The target is Copper resistance protein C, with the sequence: MSMKKLLTAGALLASLAVTSQAFAHAHLKSQTPAADSTVTAPADLRLVFSEGVEAAFTKVVITHDGAPVAVKPLTTEGDKKTLIVTPEAPLTAGEYKVEWHAVSVDTHKSEGAYQFKVGQ

The starting binder, a minibinder of 91 residues, has the sequence: PTYDIEVEVDPGDSEVDLFVKALAKLREKRERVGRYPAIYHFHIGDVTFDVIVGAYGSQALDLFKAFRKKYPNFTEEQMKEAVERFLEQHQ

This is the structural model for those sequences.
């Protein structure tokens, strides 16, 4: 790109590039349990993305009071847009942090984190 | 539609190297032409094959299925290694 296009079109090109990458990148649209909620122990976690994600290359790390929570192999449903995270054992009360590193079906990476609480 | 993709083979390229190059070309082409169902006709040196990717298709997995037919010793573990390298090199 020329510097002339950078002066005026630079912000536009950066916006278009970000928008284009955002369209191709999987963004977390919603999750259950919802971020910052307190819930009764769920059977699984469901992360709904804007794009299909590859379970084979996607990583999710869940911690409970700083300790890792063991999870089963990730699965997807809903045209790969819903990532399902199933703990090996029932979740107990406390605060849970979820860090995710997604790889979309278009082979774009994205990441984020959120937290929720399990009450009694 | 059918699109041609050329992948240059360098001396010493392993099958993992070729898969990384092919994946990069597939993603680049698909970003340019859109996420419509399409056939991508690959030329990797003298090796040719078609990759069919649907509107919501998995680029890496669809490429792997076609690639392994021409490179029968290419394993799923090598495909995973290639994807990891690709992700380290690309946004």
């Amino acid at each position: 790109m020329s510097m002339k296009k950078l002066l005026t079109a630079g912000a536009l090109l950066a916006s278009l590039a970000v928008t284009s990458q955002a369209f191709a990148h999987a963004h977390l649209k919603s999750q259950t349990p919802a971020a910052d909620s307190t819930v009764t122990a769920p059977a699984d976690l469901r992360l709904v993305f804007s794009e299909g994600v590859e379970a084979a290359f996607t990583k999710v790390v869940i911690t409970h009071d700083g300790a890792p929570v063991a999870v089963k192999p990730l699965t997807t449903e809903g045209d790969k847009k819903t990532l399902i995270v199933t703990p090996e054992a029932p979740l107990t009360a406390g605060e849970y942090k979820v860090e995710w590193h997604a790889v979309s079906v278009d082979t774009h990476k994205s990441e984020g984190a959120y937290q929720f609480k399990v009450g009694q | 539609p059918t699109y041609d993709i050329e992948v240059e083979v360098d001396p010493g390229d392993s099958e993992v190297d070729l898969f990384v190059k092919a994946l990069a070309k597939l993603r680049e082409k698909r970003e340019r032409v859109g996420r419509y169902p399409a056939i991508y006709h690959f030329h990797i040196g003298d090796v040719t094959f078609d990759v069919i990717v649907g509107a919501y298709g998995s680029q890496a997995l669809d490429l792997f299925k076609a690639f392994r037919k021409k490179y029968p010793n290419f394993t799923e573990e090598q495909m995973k290694e290639a994807v990891e390298r690709f992700l380290e090199q690309h946004q």

The site on the target combines strand residues V103, T107, H108 and K109 with loop residues including F23, E51, E54, F57, V105 and D106. The binder's first helix faces T107 and H108, the start of its second helix meets V105 and D106, and its third helix covers F57, V103 and T107. All structures here are computed, so every effect on binding is a prediction and not a measurement.

Each design makes one or more swaps in the working design, the best binder up to that point. Swaps always name binder residues.

## Design 1: K25R/Q59L

K25, in the first helix, has no lasting contact with the target. Q59, in the second, hydrogen-bonds to target D106 and lies against it, while its backbone bonds to that of V105. The prediction flags K25R/Q59L as a possible affinity gain, and both swaps are carried forward.

R25 also stays clear of the target. L59 gives up the hydrogen bond to D106 but keeps the packing and the backbone bond. Elsewhere, binder R30 gains a salt bridge to D106, L23 reaches T107, L87 shifts from T107 to K109, and R35 stops packing against F23. Leucine's position at the interface makes it the likelier cause, though neither swap is tested alone.

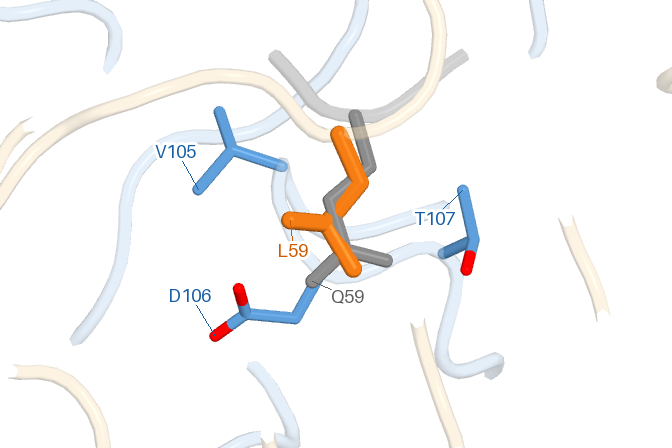
Q59L beside target V105, D106 and T107, with the old side chain in gray, the new one in orange and target residues in blue. Each close-up shows one of several predicted models, with close polar atoms joined by dashes; the text follows the consensus of the predictions, so the two can differ.

## Design 2: R35H

Binder loop residue R35 forms salt bridges with target E51 and D106 and hydrogen-bonds to the backbone of F23. Following R35H, the complex is predicted to be about equally stable, and the working design keeps arginine.

The shorter, mostly neutral histidine retains only a hydrogen bond to D106. The salt bridges apparently add little, perhaps because water competes for these charges.

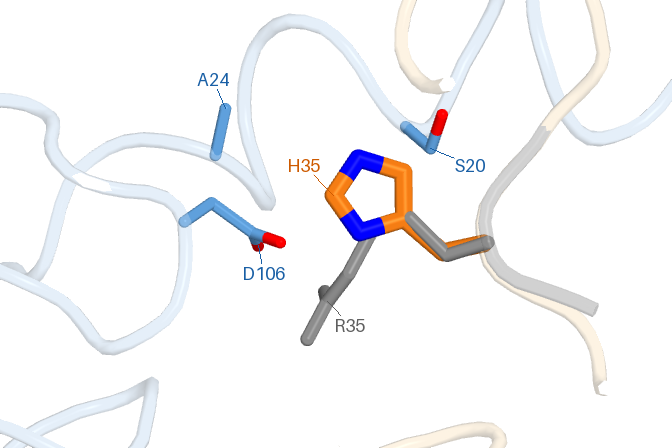
R35H near target S20, A24 and D106, with the old binder laid onto the new pose.

## Design 3: L23Y/L59I

L23, in the first helix, rests against target T107, and L59 against D106. The L23Y/L59I variant looks, in the model, like a far worse binder than the working design and is set aside.

Y23 touches T107 and adds a hydrogen bond to it. I59 keeps the backbone bond to V105 but loses the D106 packing, and binder S58 loses contact with V105. Isoleucine branches close to the backbone and may fit poorly here, or the aromatic ring may be too bulky; the pair cannot separate these explanations.

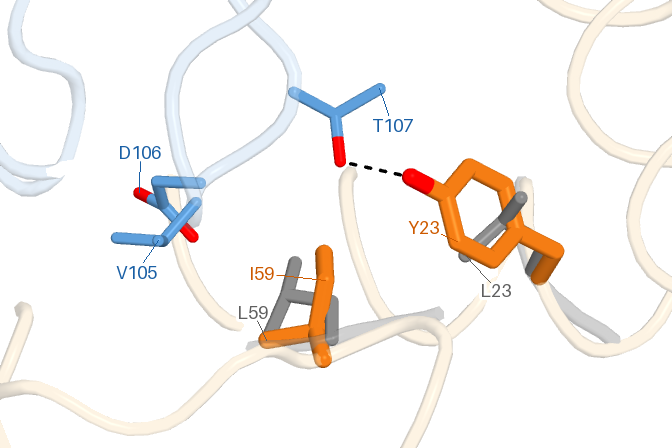
L23Y/L59I near target V105, D106 and T107, with the old binder superimposed on the new pose.

## Design 4: A60I

A60, in the second helix, only grazes target T107. If the binder undergoes A60I, its complex is expected to form more readily, and the swap joins the working design.

I60 reaches both F57 and T107 of the target. Binder R27 gains a further hydrogen bond to T107, while L23 eases away from it. The larger hydrophobic side chain probably fills space that alanine leaves open between the aromatic ring and the threonine.

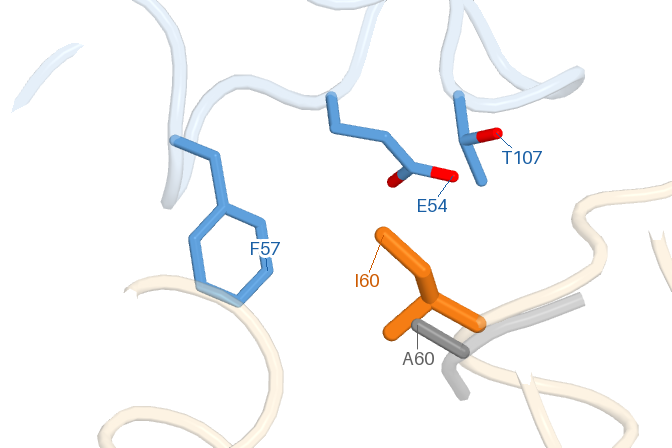
A60I with target E54, F57 and T107.

## Design 5: F86L

F86, in the third helix, lies against target T107. As a result of F86L, much predicted affinity is lost, so phenylalanine stays.

L86 has no lasting contact with the target. Leucine is hydrophobic too, but it seems to lack the reach and breadth needed to cover the threonine from this position.

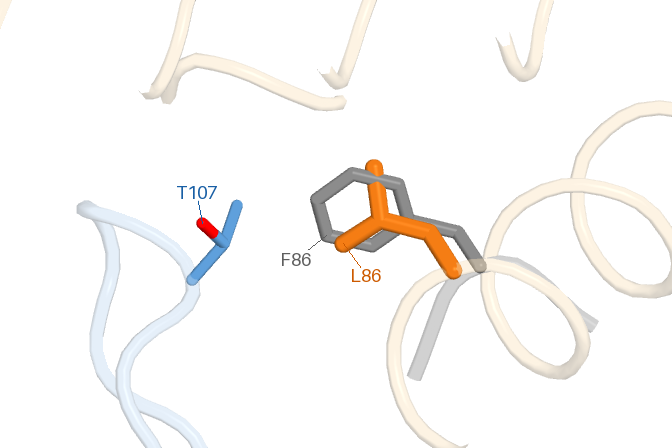
F86L and target T107.

## Design 6: D62N

D62 sits in the second helix without engaging the target. Once D62N is in the sequence, computed affinity is essentially unchanged, and the swap is not retained.

N62 makes no contact either. Removing a negative charge away from the interface appears to matter little.

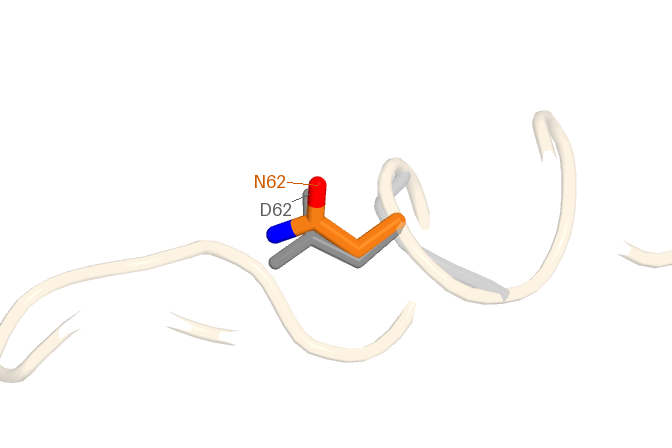
D62N, with no target residue close enough to be drawn.

## Design 7: S58N

S58, in the loop before the second helix, hydrogen-bonds to target E54 and nestles against V105. The prediction flags S58N as a possible large loss of affinity, and serine is kept.

N58 still bonds to E54, but the V105 contact disappears, as does that between binder M79 and target F57. The hydrogen bond alone is evidently insufficient, and serine's small size may be what lets the surrounding surfaces meet.

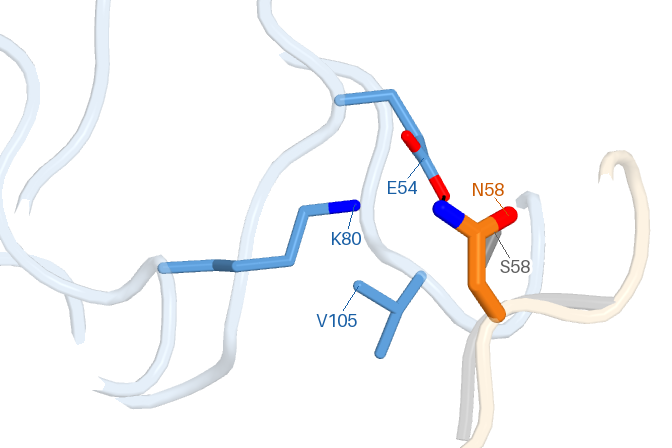
S58N among target E54, K80 and V105.

## Design 8: R35D

R35 still pairs with the acidic E51 and D106 of the target. Following R35D, the modelled complex is about as stable as before, and the working design is unchanged.

D35 makes no persistent contact. Since even reversing the charge is tolerated, this result supports the inference from R35H that these salt bridges contribute little.

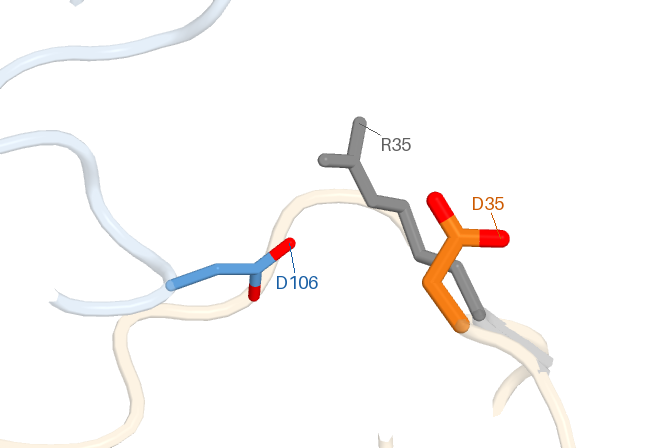
R35D and target D106, with the old binder laid onto the new pose.

## Design 9: E31D/K80R

E31, in the first helix, touches target F23 and hydrogen-bonds to H108. Binder K80, in the third helix, lies along target F57. The E31D/K80R variant is predicted to bind neither better nor worse than the working design, and neither swap is adopted.

D31 loses F23 but keeps the bond to H108, and R80 still lies along F57. Both swaps preserve charge and much of the original contact, which plausibly explains the tolerance.

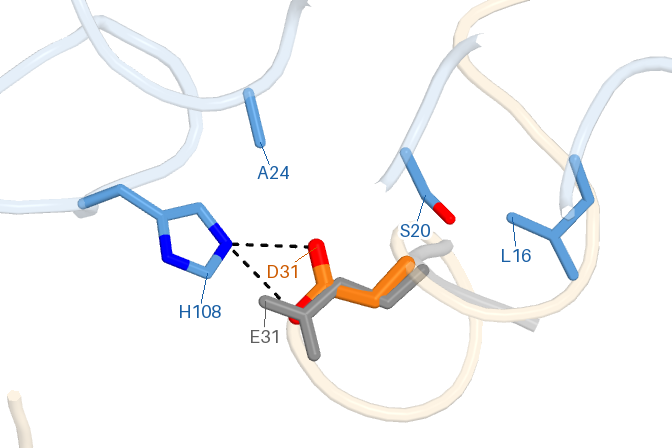
E31D near target L16, S20, A24 and H108, with the old binder superimposed on the new pose.

## Design 10: R30A/L87M

R30, in the first helix, now only brushes target D106. L87, in the third, contacts F57, V103 and K109, and has a backbone hydrogen bond with K109. If the binder undergoes R30A/L87M, the complex is expected to form less readily, so the pair is dropped.

A30 is out of contact. M87 keeps V103 and K109 but exchanges F57 for T107. Flexible methionine may fill this hydrophobic patch less well than leucine, although losing the arginine near D106 could also contribute.

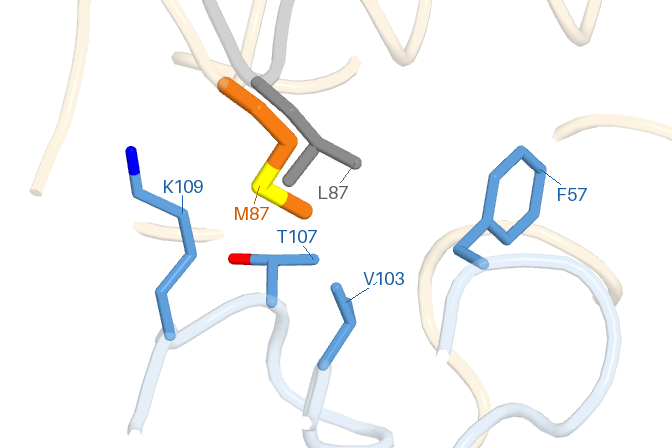
L87M with target F57, V103, T107 and K109.

## Design 11: S58R/L87I

S58 bridges target E54 and V105, while L87 spans F57, V103 and K109. As a result of S58R/L87I, computed affinity falls sharply, and both original residues remain.

R58 loses serine's contacts and brings its positive charge close to target K80. Binder M79 again leaves F57. Because I87 keeps all of leucine's partners, the size and charge of arginine are the more likely cause, though this design does not isolate them.

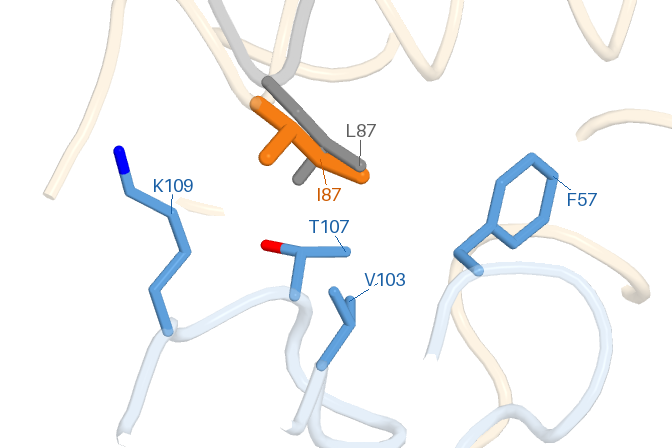
L87I with target F57, V103, T107 and K109.

## Design 12: S58I

This swap replaces the serine whose hydroxyl bonds to target E54 beside V105. Once S58I is in the sequence, predicted affinity is much lower, and the swap is discarded.

I58 keeps the V105 contact but cannot hydrogen-bond to E54. Asparagine preserves the opposite half of serine's role and fares about as poorly, suggesting that the position needs both a polar group and a compact fit.

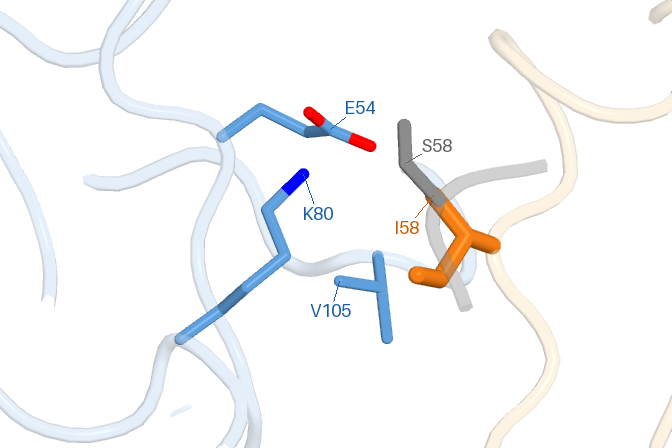
S58I among target E54, K80 and V105.

## Design 13: L23F

In the working design, L23 makes only light contact with target T107. The model flags L23F as a possible large drop in affinity, and leucine stays.

F23 of the binder presses more fully against T107, and binder E84 reaches F57. However, F86 loses T107 and L87 stops packing against K109. The ring may crowd the third helix out of its usual contacts, and bulk at this position could also have contributed to the L23Y/L59I result.

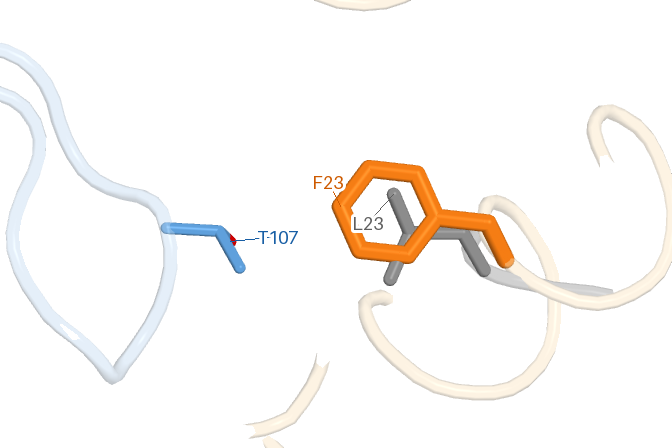
L23F and target T107.

## Design 14: S58Y/F86L

S58 contacts target E54 and V105, and F86 covers T107. Following S58Y/F86L, the complex is predicted to be less stable, and the working design stands.

Y58 gives up the E54 bond, but it bonds to the backbone of target D79 and lies against target K80 and V105. L86 only skims T107, binder R27 loses its bond to the T107 backbone, and M79 leaves F57. The loss is milder than with F86L alone, so tyrosine's new contacts may offer partial compensation, although S58Y is not tested by itself.

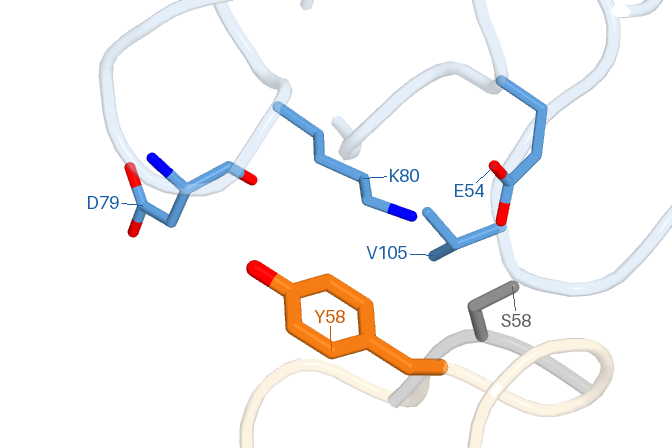
S58Y with target E54, D79, K80 and V105.

## Design 15: R27Y/E31R

R27, in the first helix, hydrogen-bonds to target T107, including its backbone, and both bonds to and lies against H108. E31 also bonds to H108 and touches F23. The R27Y/E31R variant looks, by prediction, like a much poorer binder than the working design and is not pursued.

Y27 keeps the H108 contacts but loses those with T107, while R31 merely grazes A22 and H108. Dismantling this polar network probably accounts for the loss, but the share of each swap is unknown.

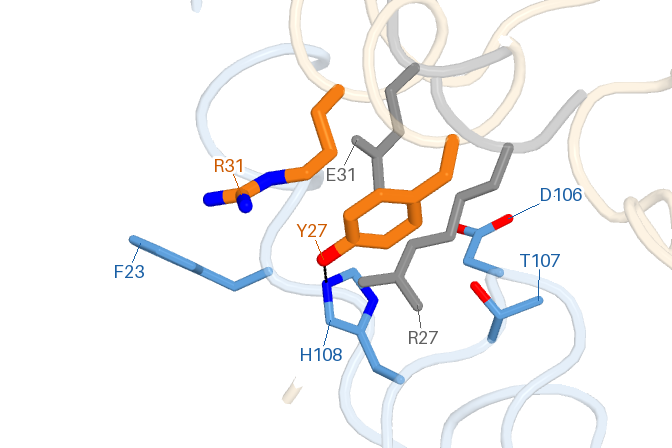
R27Y/E31R with target F23, D106, T107 and H108.

## Design 16: L87Q

L87 occupies the patch formed by target F57, V103 and K109. If the binder undergoes L87Q, the complex is expected to form less readily, so leucine is retained.

Q87 keeps V103 and K109 and adds a hydrogen bond to the T107 backbone, but, like methionine, it loses F57. The new bond apparently does not repay placing a polar amide on a largely hydrophobic surface.

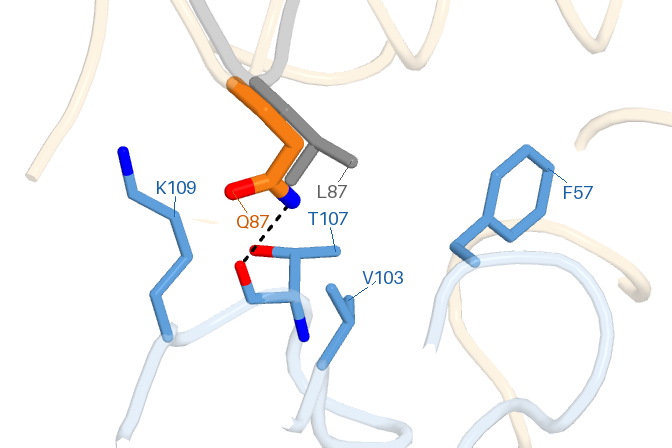
L87Q with target F57, V103, T107 and K109.

## Design 17: G34L

G34 lies in the loop after the first helix and does not engage the target. As a result of G34L, predicted affinity is neither gained nor lost, and glycine remains.

L34 also finds no lasting partner. Added hydrophobic bulk seems to offer nothing where it has no target surface to cover.

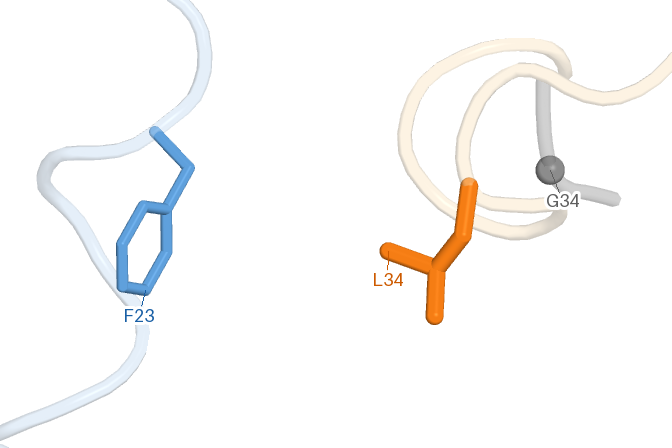
G34L and target F23.

## The final design and what the target favors

The best design overall carries K25R/Q59L/A60I. It is predicted to bind better than the starting binder, and its interface is modelled with confidence.

Its sequence is: PTYDIEVEVDPGDSEVDLFVKALARLREKRERVGRYPAIYHFHIGDVTFDVIVGAYGSLILDLFKAFRKKYPNFTEEQMKEAVERFLEQHQ

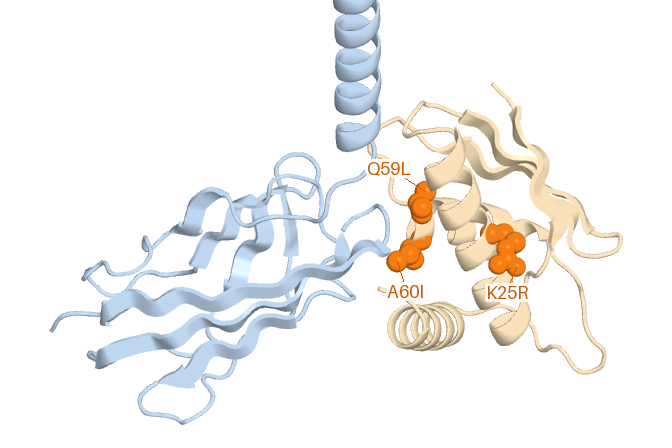
The whole final complex, with the target in pale blue, the binder in pale orange and side chains that differ from the start as orange spheres.

The predictions favor close hydrophobic coverage of target F57, V103 and T107. Isoleucine at binder position 60, phenylalanine at 86 and leucine at 87 supply it, with M79, K80 and V83 also surrounding F57. Leucine at 59 suits the D106 and T107 surface while keeping the backbone bond to V105, although its support comes only from paired swaps.

Among polar contacts, the predictions favor a small serine at 58, which serves both E54 and V105. They also favor keeping arginine at 27, bonded to T107 and H108, together with an acidic residue at 31 for H108. Binder positions 34, 35 and 62 tolerate the swaps tried, and the salt bridges from 35 appear dispensable.

The models argue against aromatic bulk at 23, a smaller side chain at 86 and a polar one at 87. They also disfavor larger replacements for serine at 58, including a positive charge near target K80. An added contact is not expected to help when it displaces packing that is already in place.